# Design review: an antibody Fv against a bacterial DUF2442 domain-containing protein

The starting design is an antibody Fv that sits against the β-strands and adjoining loops of its target, a bacterial DUF2442 domain-containing protein.

Target sequence: MLHVTFASHLGGHRLHLCFNDGTAGDIDLATNLDGPIFEPLRNVEYFANFDLSGPTLEWPNGADFAPEYLRDLVLDSASVTHADG

Starting Fv: VH: QVQLQQSGAELARPGASVKLSCKASGYDVLLQPMQWLKQRPGQGLEWIGAIVMSHGITKFTQKFKDKATLTADKSSTTAYMQLSSLASEDSAVYYCARASGGVVFGAYWGQGTTLTVSS VL: QAVVTQESALTTSPGETVTLTCRSSTGAVTKKNFVNWVQEKPDHLFTGLIGGTSNREPGVPARFSGSLIGDKAALIITGAQTEDEAIYFCALQYNQLWVFGGGTKLTVL

Backbone model:
């Protein structure tokens, strides 16, 4: 089962993430915060106050993301960087 | 094939500071957190903290938050730990380690650096 | 603040199954603690065996397994061998911070 094993806030809505499959990298969630439960996360101070008590990130209001979704975002960011390769 | 090479033994006086190093080579060394651990003679392991070298982001246990400072040099893939206000209880072997796959304390450990604090 | 407690020593024989346990002062050990098991052999030779409660590091013999049993984490060695004589540490994660147990010295006679 895929888990987030490390998460650190980089500023703005950016995070450094590591997963139990060895995947690691940066994501920016600024454009992924649509919907009422995600509205408080648009505030950067609230966004930075996540917890990693389960298999993924969770915020005080109960917002979370599927680990597979977050890993796909990491991989998509890496593929853009290496498009020519 | 990740390798972690730590700096040599240190001898210090009480009240001084020392800076220990851990040079990493191999796969993904900048993205995975580098862990730091302490082992006093005849005692178990204590986790000090971790650093992600790509960003310089750190995490510490409360006990070491004012004792240890973690830094990194990305170009040399070297992590550093500075220990301040040294006392006899800081005499120990210090290890760096990092994850292999999803095992956080996995296959990759430095050989250890012995610090002796004597008056 | 949390204290992680392990048996100080256990003795087993070649071919026997032995279980090492890891207890948290804060309550039951769960998958949220991301249990790791680390082996220390003589001369400070460390290697990780298990992460995330039950995920075996590649190259670690299949006789090593990890699980949760009751309120504790467990390292189970099925068919212990003489080379398994070592000190075994567990580590528990609490909100991304790690606490190690005191270690269990396993003797294989």
């Amino acid at each position: 089962m895929l888990h987030v094993t490390f998460a650190s806030h980089l500023g703005g809505h950016r995070l450094h993430l590591c997963f139990n499959d060895g995947t690691a990298g940066d994501i920016d969630l600024a454009t992924n915060l649509d919907g009422p439960i995600f509205e408080p996360l648009r505030n950067v101070e609230y966004f930075a106050n996540f917890d990693l008590s389960g298999p993924t990130l969770e915020w005080p209001n109960g917002a979370d993301f599927a680990p597979e979704y977050l890993r796909d975002l990491v991989l998509d960011s890496a593929s853009v960087t290496h498009a020519d390769g | 094939q990740v390798q972690l090479q730590q700096s040599g033994a240190e001898l210090a006086r009480p009240g001084a500071s020392v800076k220990l190093s851990c040079k990493a080579s191999g796969y993904d060394v900048l993205l995975q957190p580098m862990q730091w651990l302490k082992q006093r003679p005849g005692q178990g392991l204590e986790w000090i903290g971790a650093i992600v070298m790509s960003h310089g982001i750190t995490k510490f246990t409360q006990k070491f938050k004012d004792k240890a400072t973690l830094t990194a040099d990305k170009s040399s893939t070297t992590a550093y730990m500075q220990l301040s206000s040294l006392a006899s209880e800081d005499s120990a072997v210090y290890y760096c380690a990092r994850a292999s796959g999803g095992v956080v304390f996995g296959a990759y450990w430095g050989q250890g650096t012995t610090l002796t604090v004597s008056s | 603040q949390a204290v992680v407690t392990q048996e100080s020593a256990l003795t087993t024989s070649p071919g026997e199954t032995v279980t090492l346990t890891c207890r948290s002062s804060t309550g039951a050990v769960t998958k949220k603690n991301f249990v790791n098991w680390v082996q220390e052999k003589p001369d400070h030779l460390f290697t990780g065996l298990i992460g995330g409660t039950s995920n075996r590091e590649p190259g670690v013999p299949a006789r090593f397994s990890g699980s949760l049993i009751g309120d504790k984490a467990a390292l189970i060695i099925t068919g212990a061998q003489t080379e398994d004589e070592a000190i075994y540490f567990c580590a528990l994660q609490y909100n991304q911070l790690w606490v190690f147990g005191g270690g269990t010295k396993l003797t294989v006679l």

Binder residues carry HC or LC for the heavy or light chain, and unprefixed residues belong to the target. Numbering runs sequentially along each chain, without an antibody numbering scheme.

The heavy chain covers the strands. HC P33, HC V52 and HC K59 gather around F6, HC L31 and HC H55 meet H16, and HC I57 lies over S8 and L10. Hydrogen bonds link HC H55 to D26, HC Q32 to the G22 backbone, and both HC K59 and LC Q96 to the A7 backbone. The light chain also reaches the loops at H3 and L52 to G54.

Every structure and change in binding described here is predicted, not measured. Each round modifies the parent, the best design up to that point.

## 1. HC I57F, HC G101P and HC G102S

With HC I57F, HC G101P and HC G102S, the Fv is predicted to bind more weakly. In the parent, HC I57 of CDR-H2 covers S8 and L10, while in CDR-H3, HC G101 grazes N20 and G22 and HC G102 forms a backbone hydrogen bond with N20. The variant cannot be placed reliably on the target, so contacts cannot identify the cause. The starting design remains the parent.

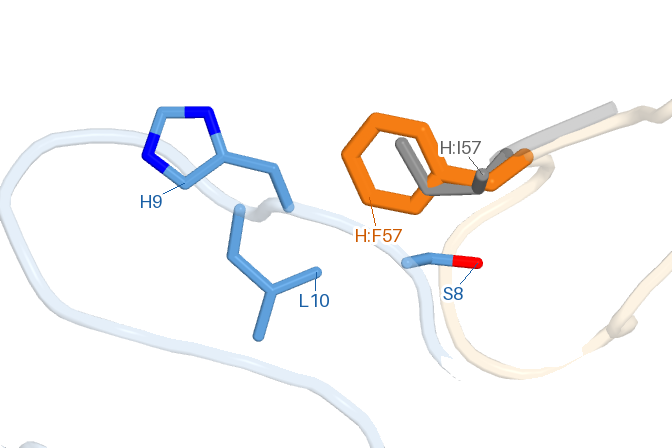
HC I57F beside target S8, H9 and L10, with the old side chain gray, the new one orange and target residues blue. In every panel, a dashed line is a polar contact in that particular model; the text follows the consensus of the predictions, so the two can differ.

## 2. LC K31D

LC K31D leaves predicted binding about the same. Neither lysine nor aspartate keeps a lasting contact with the target from this CDR-L1 position, which may be why reversing the charge matters little here. The parent is unchanged.

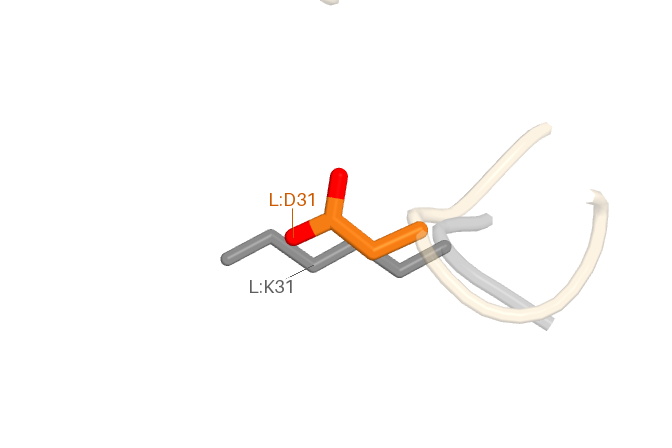
LC K31D, with no target residue near enough to be drawn.

## 3. HC D28N, LC K32D and LC F34L

The variant carrying HC D28N, LC K32D and LC F34L is expected to be a stronger binder. In CDR-L1, LC K32 rests against S53, whereas LC D32 meets G54 and hydrogen-bonds to H3, whose imidazole is a natural partner for a carboxylate. The smaller LC L34 keeps the contact with H3 and trades G54 for T5. In CDR-H1, HC D28N gives up a faint contact with G22.

Elsewhere, LC Q93 gains a hydrogen bond to the T5 backbone and HC G102 loses its bond to N20. A better fit around H3 and T5 plausibly explains the gain, though this round does not separate the substitutions. All three carry forward.

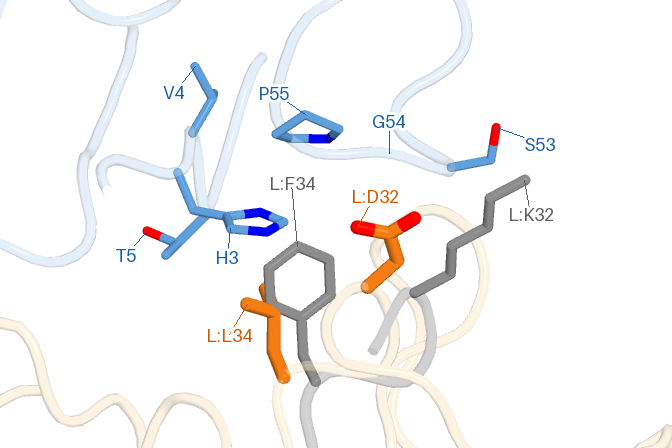
LC F34L and LC K32D near target H3, T5, S53 and G54.

## 4. HC F105Q

After HC F105Q, the design is predicted to bind more tightly. The CDR-H3 phenylalanine has no persistent target contact, and glutamine only brushes T5 and N20. However, backbone-to-backbone hydrogen bonds appear between HC G101 and G22 and between HC V103 and N20. The benefit may therefore be indirect, through how the loop settles. This variant becomes the parent.

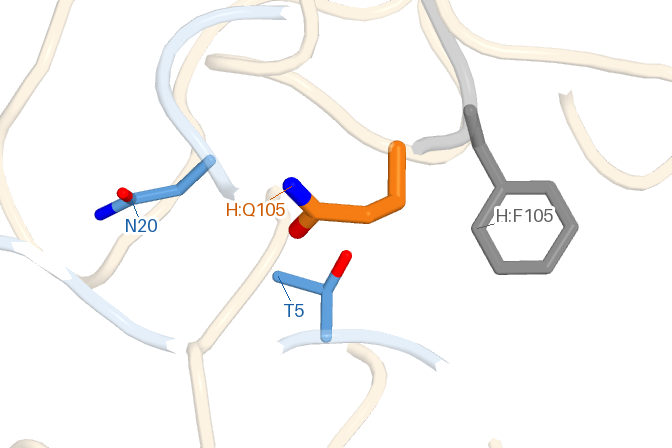
HC F105Q near target T5 and N20.

## 5. HC P33K and HC G101L

Pairing HC P33K with HC G101L gives a design predicted to bind far worse. In the parent, HC P33 of CDR-H1 sits against F6 and C18, and HC G101 bonds to the G22 backbone. No dependable arrangement emerges for the variant. A long, charged lysine would seem ill suited to that nonpolar patch, but its effect cannot be separated from the leucine's. Neither is kept.

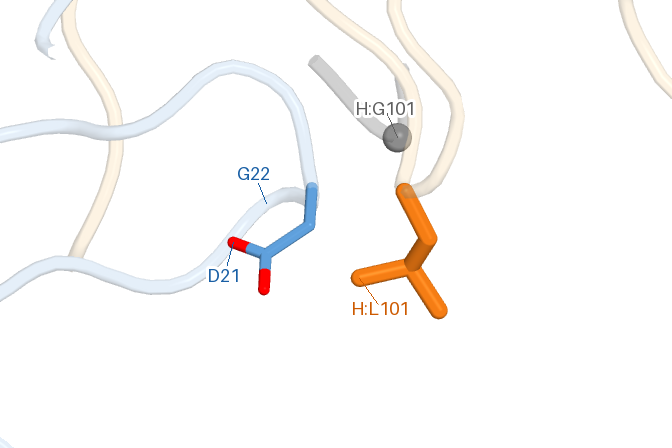
HC G101L beside target D21 and G22.

## 6. HC L31E, HC K59F and LC N95E

With HC L31E, HC K59F and LC N95E, the Fv is expected to be a much weaker binder. HC E31 retains the contacts with H16 but loses A24 and lies close to D26. HC F59 still meets F6 but lacks the lysine's hydrogen bond to A7. In CDR-L3, LC N95 hydrogen-bonds to D51 and the L52 backbone, while LC E95 loses both bonds and sits against S53, near D51.

The CDR-H3 backbone bonds to N20 and G22 also disappear. Each glutamate faces a target aspartate, so repulsion probably compounds these losses. The parent stands.

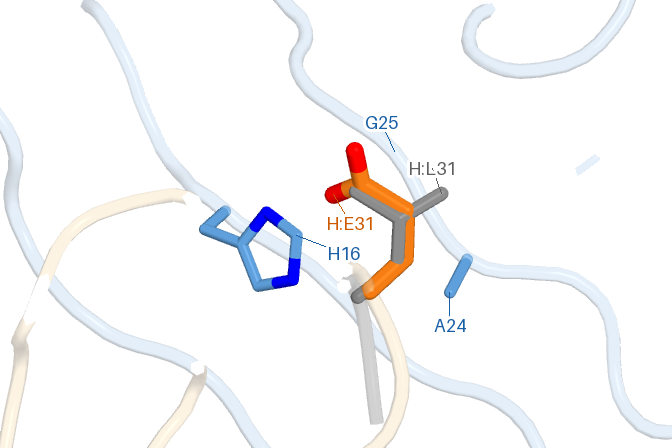
HC L31E near target H16, A24 and G25.

## 7. HC P33I, HC I57V and HC G102N

The combination of HC P33I, HC I57V and HC G102N is predicted to bind much more weakly. HC I33 keeps F6 but loses C18, HC V57 keeps S8 but loses L10, and HC N102 skims only N20, where glycine also skims F19 and G22. HC L31 loses its packing against H16 and A24, and a hydrogen bond that HC N28 makes to the G22 backbone in this parent is gone. These wider losses suggest that CDR-H1 is displaced. All three substitutions are dropped.

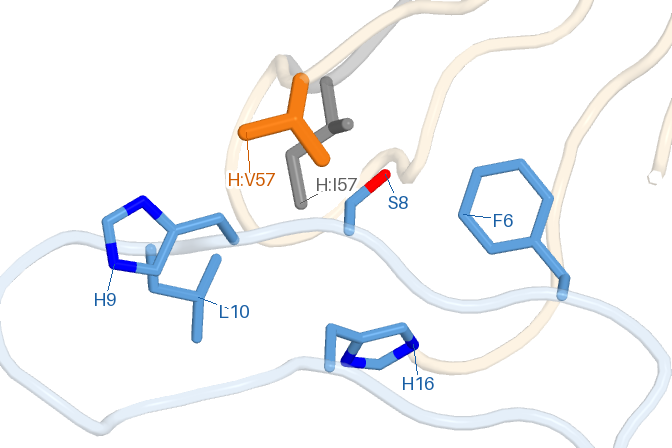
HC I57V among target F6, S8, L10 and H16.

## 8. LC N95K

The LC N95K variant is predicted to bind worse. Lysine forms a salt bridge with D51 and lies along D51 and S53, but gives up the asparagine's hydrogen bonds to D51 and the L52 backbone. Complementary charge apparently does not make up for a short, well-placed amide. LC N95 stays.

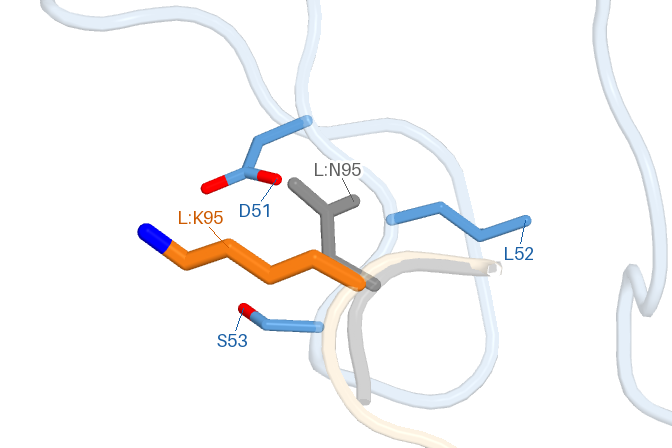
LC N95K beside target D51, L52 and S53.

## 9. HC V52A and LC L34F

HC V52A and LC L34F yield what is expected to be a far weaker binder. In CDR-H2, valine spans F6 and H16, but alanine reaches only F6. LC F34 keeps H3 and exchanges T5 for G54 and P55. HC L31 also loses its hold on H16, and HC N28 its bond to G22. Both chains' contacts change, so either substitution could contribute, and neither carries forward.

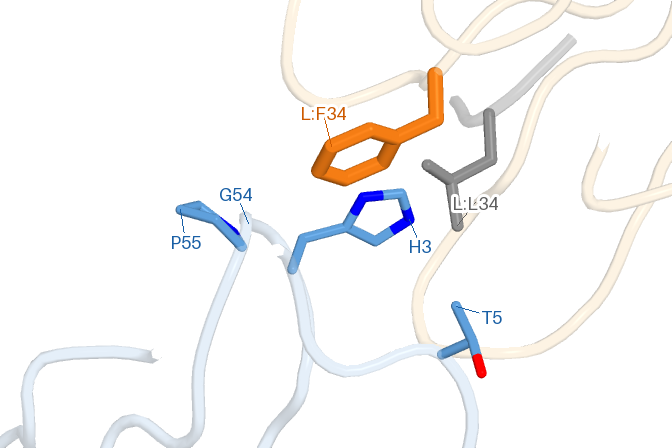
LC L34F among target H3, T5, G54 and P55.

## 10. HC I57T and HC G101Y

With HC I57T and HC G101Y, the design is predicted to bind better. HC T57 loses L10 but stays against S8 and adds a hydrogen bond to it, a good match between small hydroxyl-bearing residues. HC Y101 lies against T5 and N20, while the backbone bonds from HC G101 to G22 and HC V103 to N20 are lost. The new contacts seem to outweigh the old, though neither substitution can be credited alone. Both enter the parent.

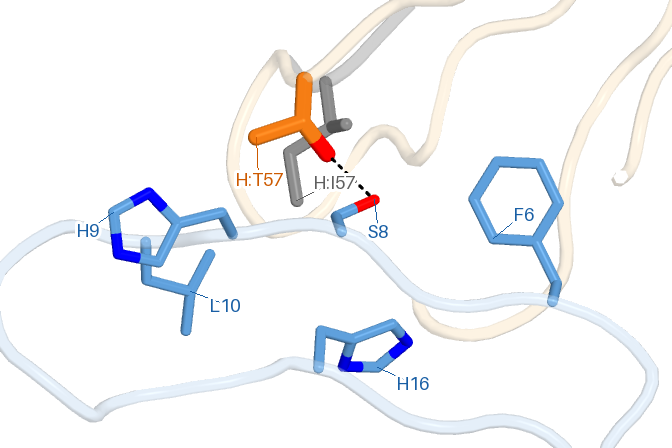
HC I57T among target F6, S8, L10 and H16.

## 11. HC L30M and LC N95A

Adding HC L30M and LC N95A gives an Fv predicted to bind more weakly. Neither HC L30 nor HC M30 engages the target consistently. LC A95 cannot form the asparagine's hydrogen bonds and only grazes D51 and L52, and LC Q96 loses contact with F6. The alanine is the likelier cause, although it is not tested alone. The parent is retained.

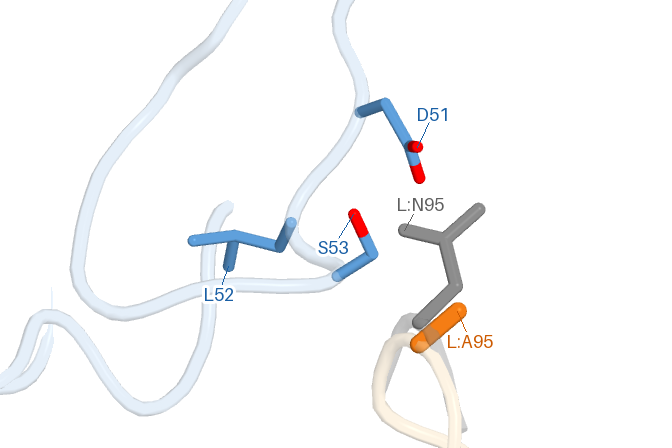
LC N95A beside target D51, L52 and S53.

## 12. LC K31D

On the current parent, LC K31D is expected to make a stronger binder. Lysine and aspartate both make only glancing contact with H3, so the contacts do not explain the gain. The same substitution is neutral in round 2, which suggests that its effect depends on the surrounding sequence. It carries forward.

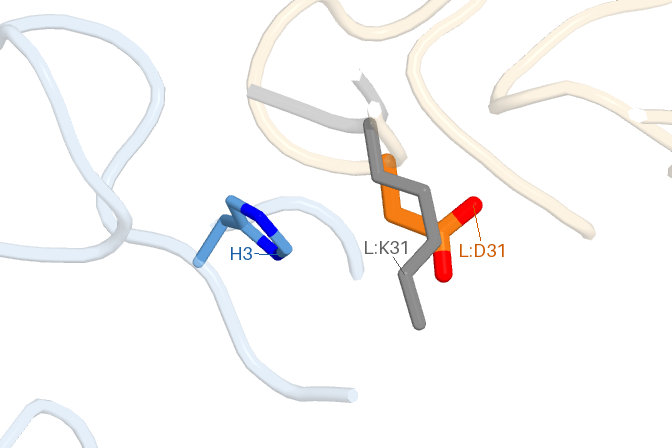
LC K31D near target H3.

## 13. LC N95S

With LC N95S, the Fv is predicted to bind worse. Serine preserves the hydrogen bond to D51 but neither bonds to the L52 backbone nor rests against that residue. In CDR-H3, HC Y101 comes away from T5 and N20, and HC V104 from D21. Every replacement tried for LC N95 loses the L52 backbone bond, which points to that bond as part of the asparagine's value. Serine is not adopted.

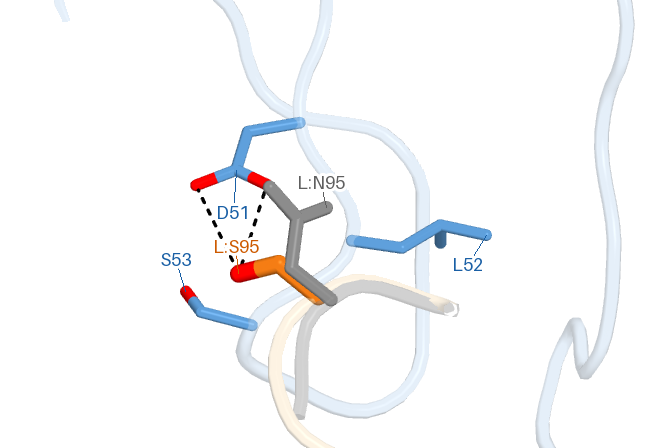
LC N95S beside target D51, L52 and S53.

## 14. LC Q96N

The LC Q96N variant is predicted to bind more weakly. The shorter CDR-L3 amide still contacts F6 and L52 and bonds to the A7 backbone, but the Fv shifts on the target. HC K59 loses its bond to A7, HC T57 its packing against S8, and HC Y101 its contact with T5.

New contacts from HC K59 to S8 and LC N95 to D51, and a backbone bond from HC Y101 to G22, apparently do not compensate. Glutamine's extra length may let it reach A7 without moving its neighbours, and it stays.

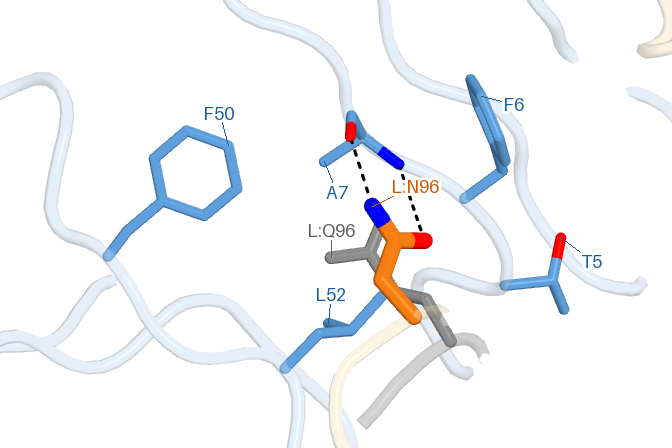
LC Q96N among target F6, A7, F50 and L52.

## 15. HC P33T

After HC P33T, the design is expected to be a much weaker binder. Threonine meets F6 as proline does, so the local contact does not explain the drop. The losses lie in CDR-H3, where HC Y101 leaves T5 and N20 and HC V104 leaves D21. Proline's rigid ring may maintain a shape that adjacent loops rely on, consistent with the lysine and isoleucine variants also faring badly. The parent keeps proline.

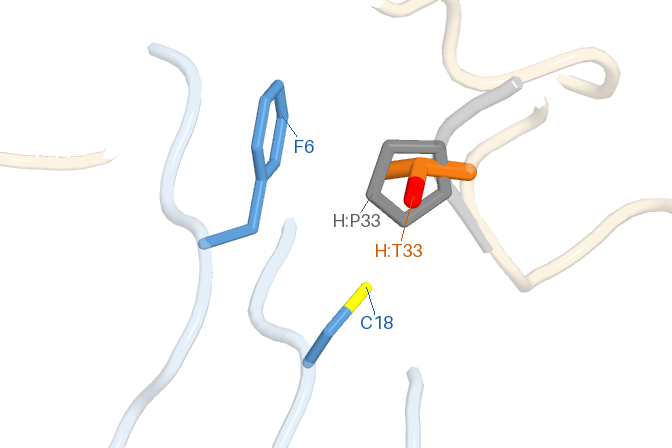
HC P33T beside target F6 and C18.

## 16. LC L34F and LC Q96N

Together, LC L34F and LC Q96N produce a design predicted to bind far worse. LC F34 contacts T5 and N20 instead of H3 and T5, while LC N96 keeps the glutamine's partners. HC Y101 and HC V104 again lose their packing, although HC Y101 gains a backbone bond to G22 and HC K59 a contact with S8. The drop exceeds that of LC Q96N alone, implicating the phenylalanine. Neither is retained.

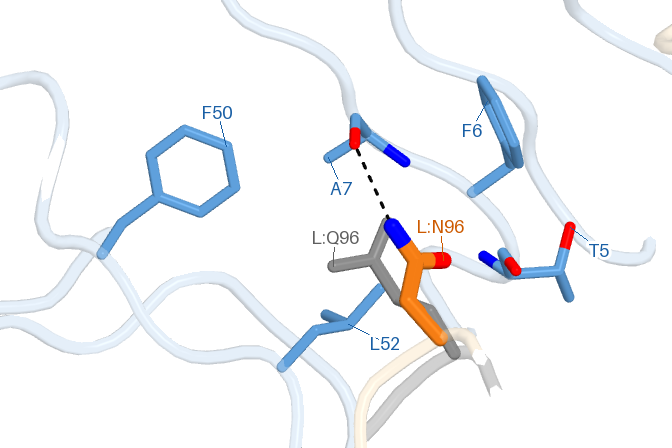
LC Q96N near target T5, F6, A7 and L52.

## 17. HC L31F and LC L34F

The Fv with HC L31F and LC L34F is predicted to bind much more weakly. HC F31 holds on to H16 but loses A24, and LC F34 again swaps H3 for N20. The packing of HC Y101 and HC V104 disappears as well. The resemblance to round 16 points to the shared substitution and leaves the effect of HC L31F uncertain. The parent is unchanged.

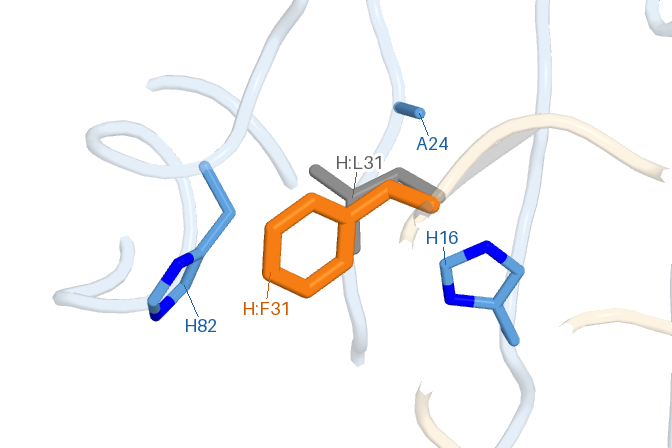
HC L31F near target H16, A24 and H82.

## 18. LC L34F

LC L34F alone is expected to make a far weaker binder. Leucine spans H3 and T5, whereas phenylalanine meets only T5, and HC Y101 and HC V104 lose their contacts with T5, N20 and D21. The larger ring may crowd the region where CDR-L1 and CDR-H3 converge on the target. This substitution could by itself account for the large drops in rounds 16 and 17. Leucine stays.

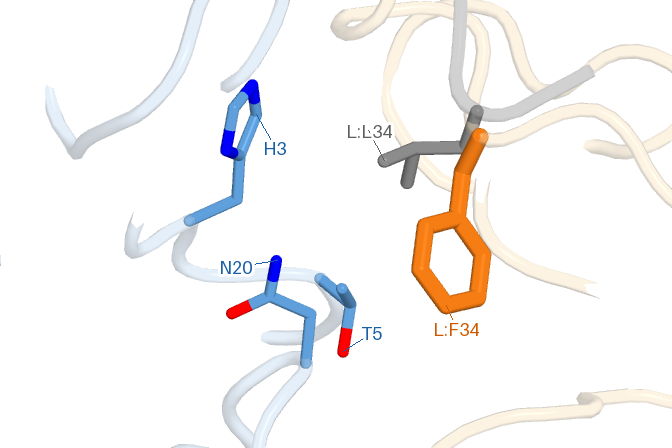
LC L34F among target H3, T5 and N20.

## The resulting design

The best design is the one from round 12, which has a confidently modelled interface and is predicted to bind far better than the start. It carries HC D28N, HC I57T, HC G101Y, HC F105Q, LC K31D, LC K32D and LC F34L.

Final Fv: VH: QVQLQQSGAELARPGASVKLSCKASGYNVLLQPMQWLKQRPGQGLEWIGAIVMSHGTTKFTQKFKDKATLTADKSSTTAYMQLSSLASEDSAVYYCARASYGVVQGAYWGQGTTLTVSS VL: QAVVTQESALTTSPGETVTLTCRSSTGAVTDDNLVNWVQEKPDHLFTGLIGGTSNREPGVPARFSGSLIGDKAALIITGAQTEDEAIYFCALQYNQLWVFGGGTKLTVL

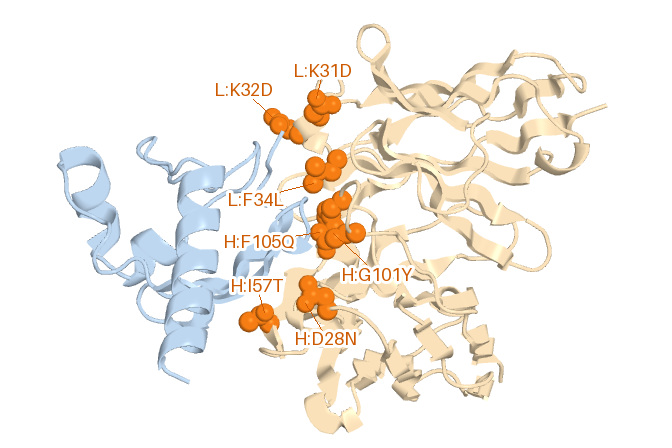
The whole final complex, with the target pale blue, the binder pale orange and side chains that differ from the start as orange spheres.

## What this target wants from a binder

Over F6, H16 and A24, the predictions favor the nonpolar set of HC L31, HC P33 and HC V52, with the most direct evidence for the proline. Hydrogen bonds surround this patch: HC Q32 to G22, HC H55 to D26, HC T57 to S8, LC Q93 to T5, and HC K59 and LC Q96 to A7. Of these, HC Q32, HC H55 and LC Q93 are never varied.

On the light chain, the predictions favor the aliphatic LC L34 across H3 and T5, the short amide of LC N95 bridging D51 and the L52 backbone, and the longer amide of LC Q96. Acidic LC D31 and LC D32 suit the neighbourhood of H3, though the first depends on context and the second is tested only in combination. In CDR-H3, aromatic HC Y101, nonpolar HC V104 and polar HC Q105 cover T5 and N20 to G22, and substitutions in other loops readily disturb the first two.

The predictions disfavor phenylalanine in place of LC L34, replacing HC P33 or LC N95, and shortening LC Q96. Less directly, they argue against glutamates facing D26 or D51 and against trimming HC V52 until it no longer reaches H16.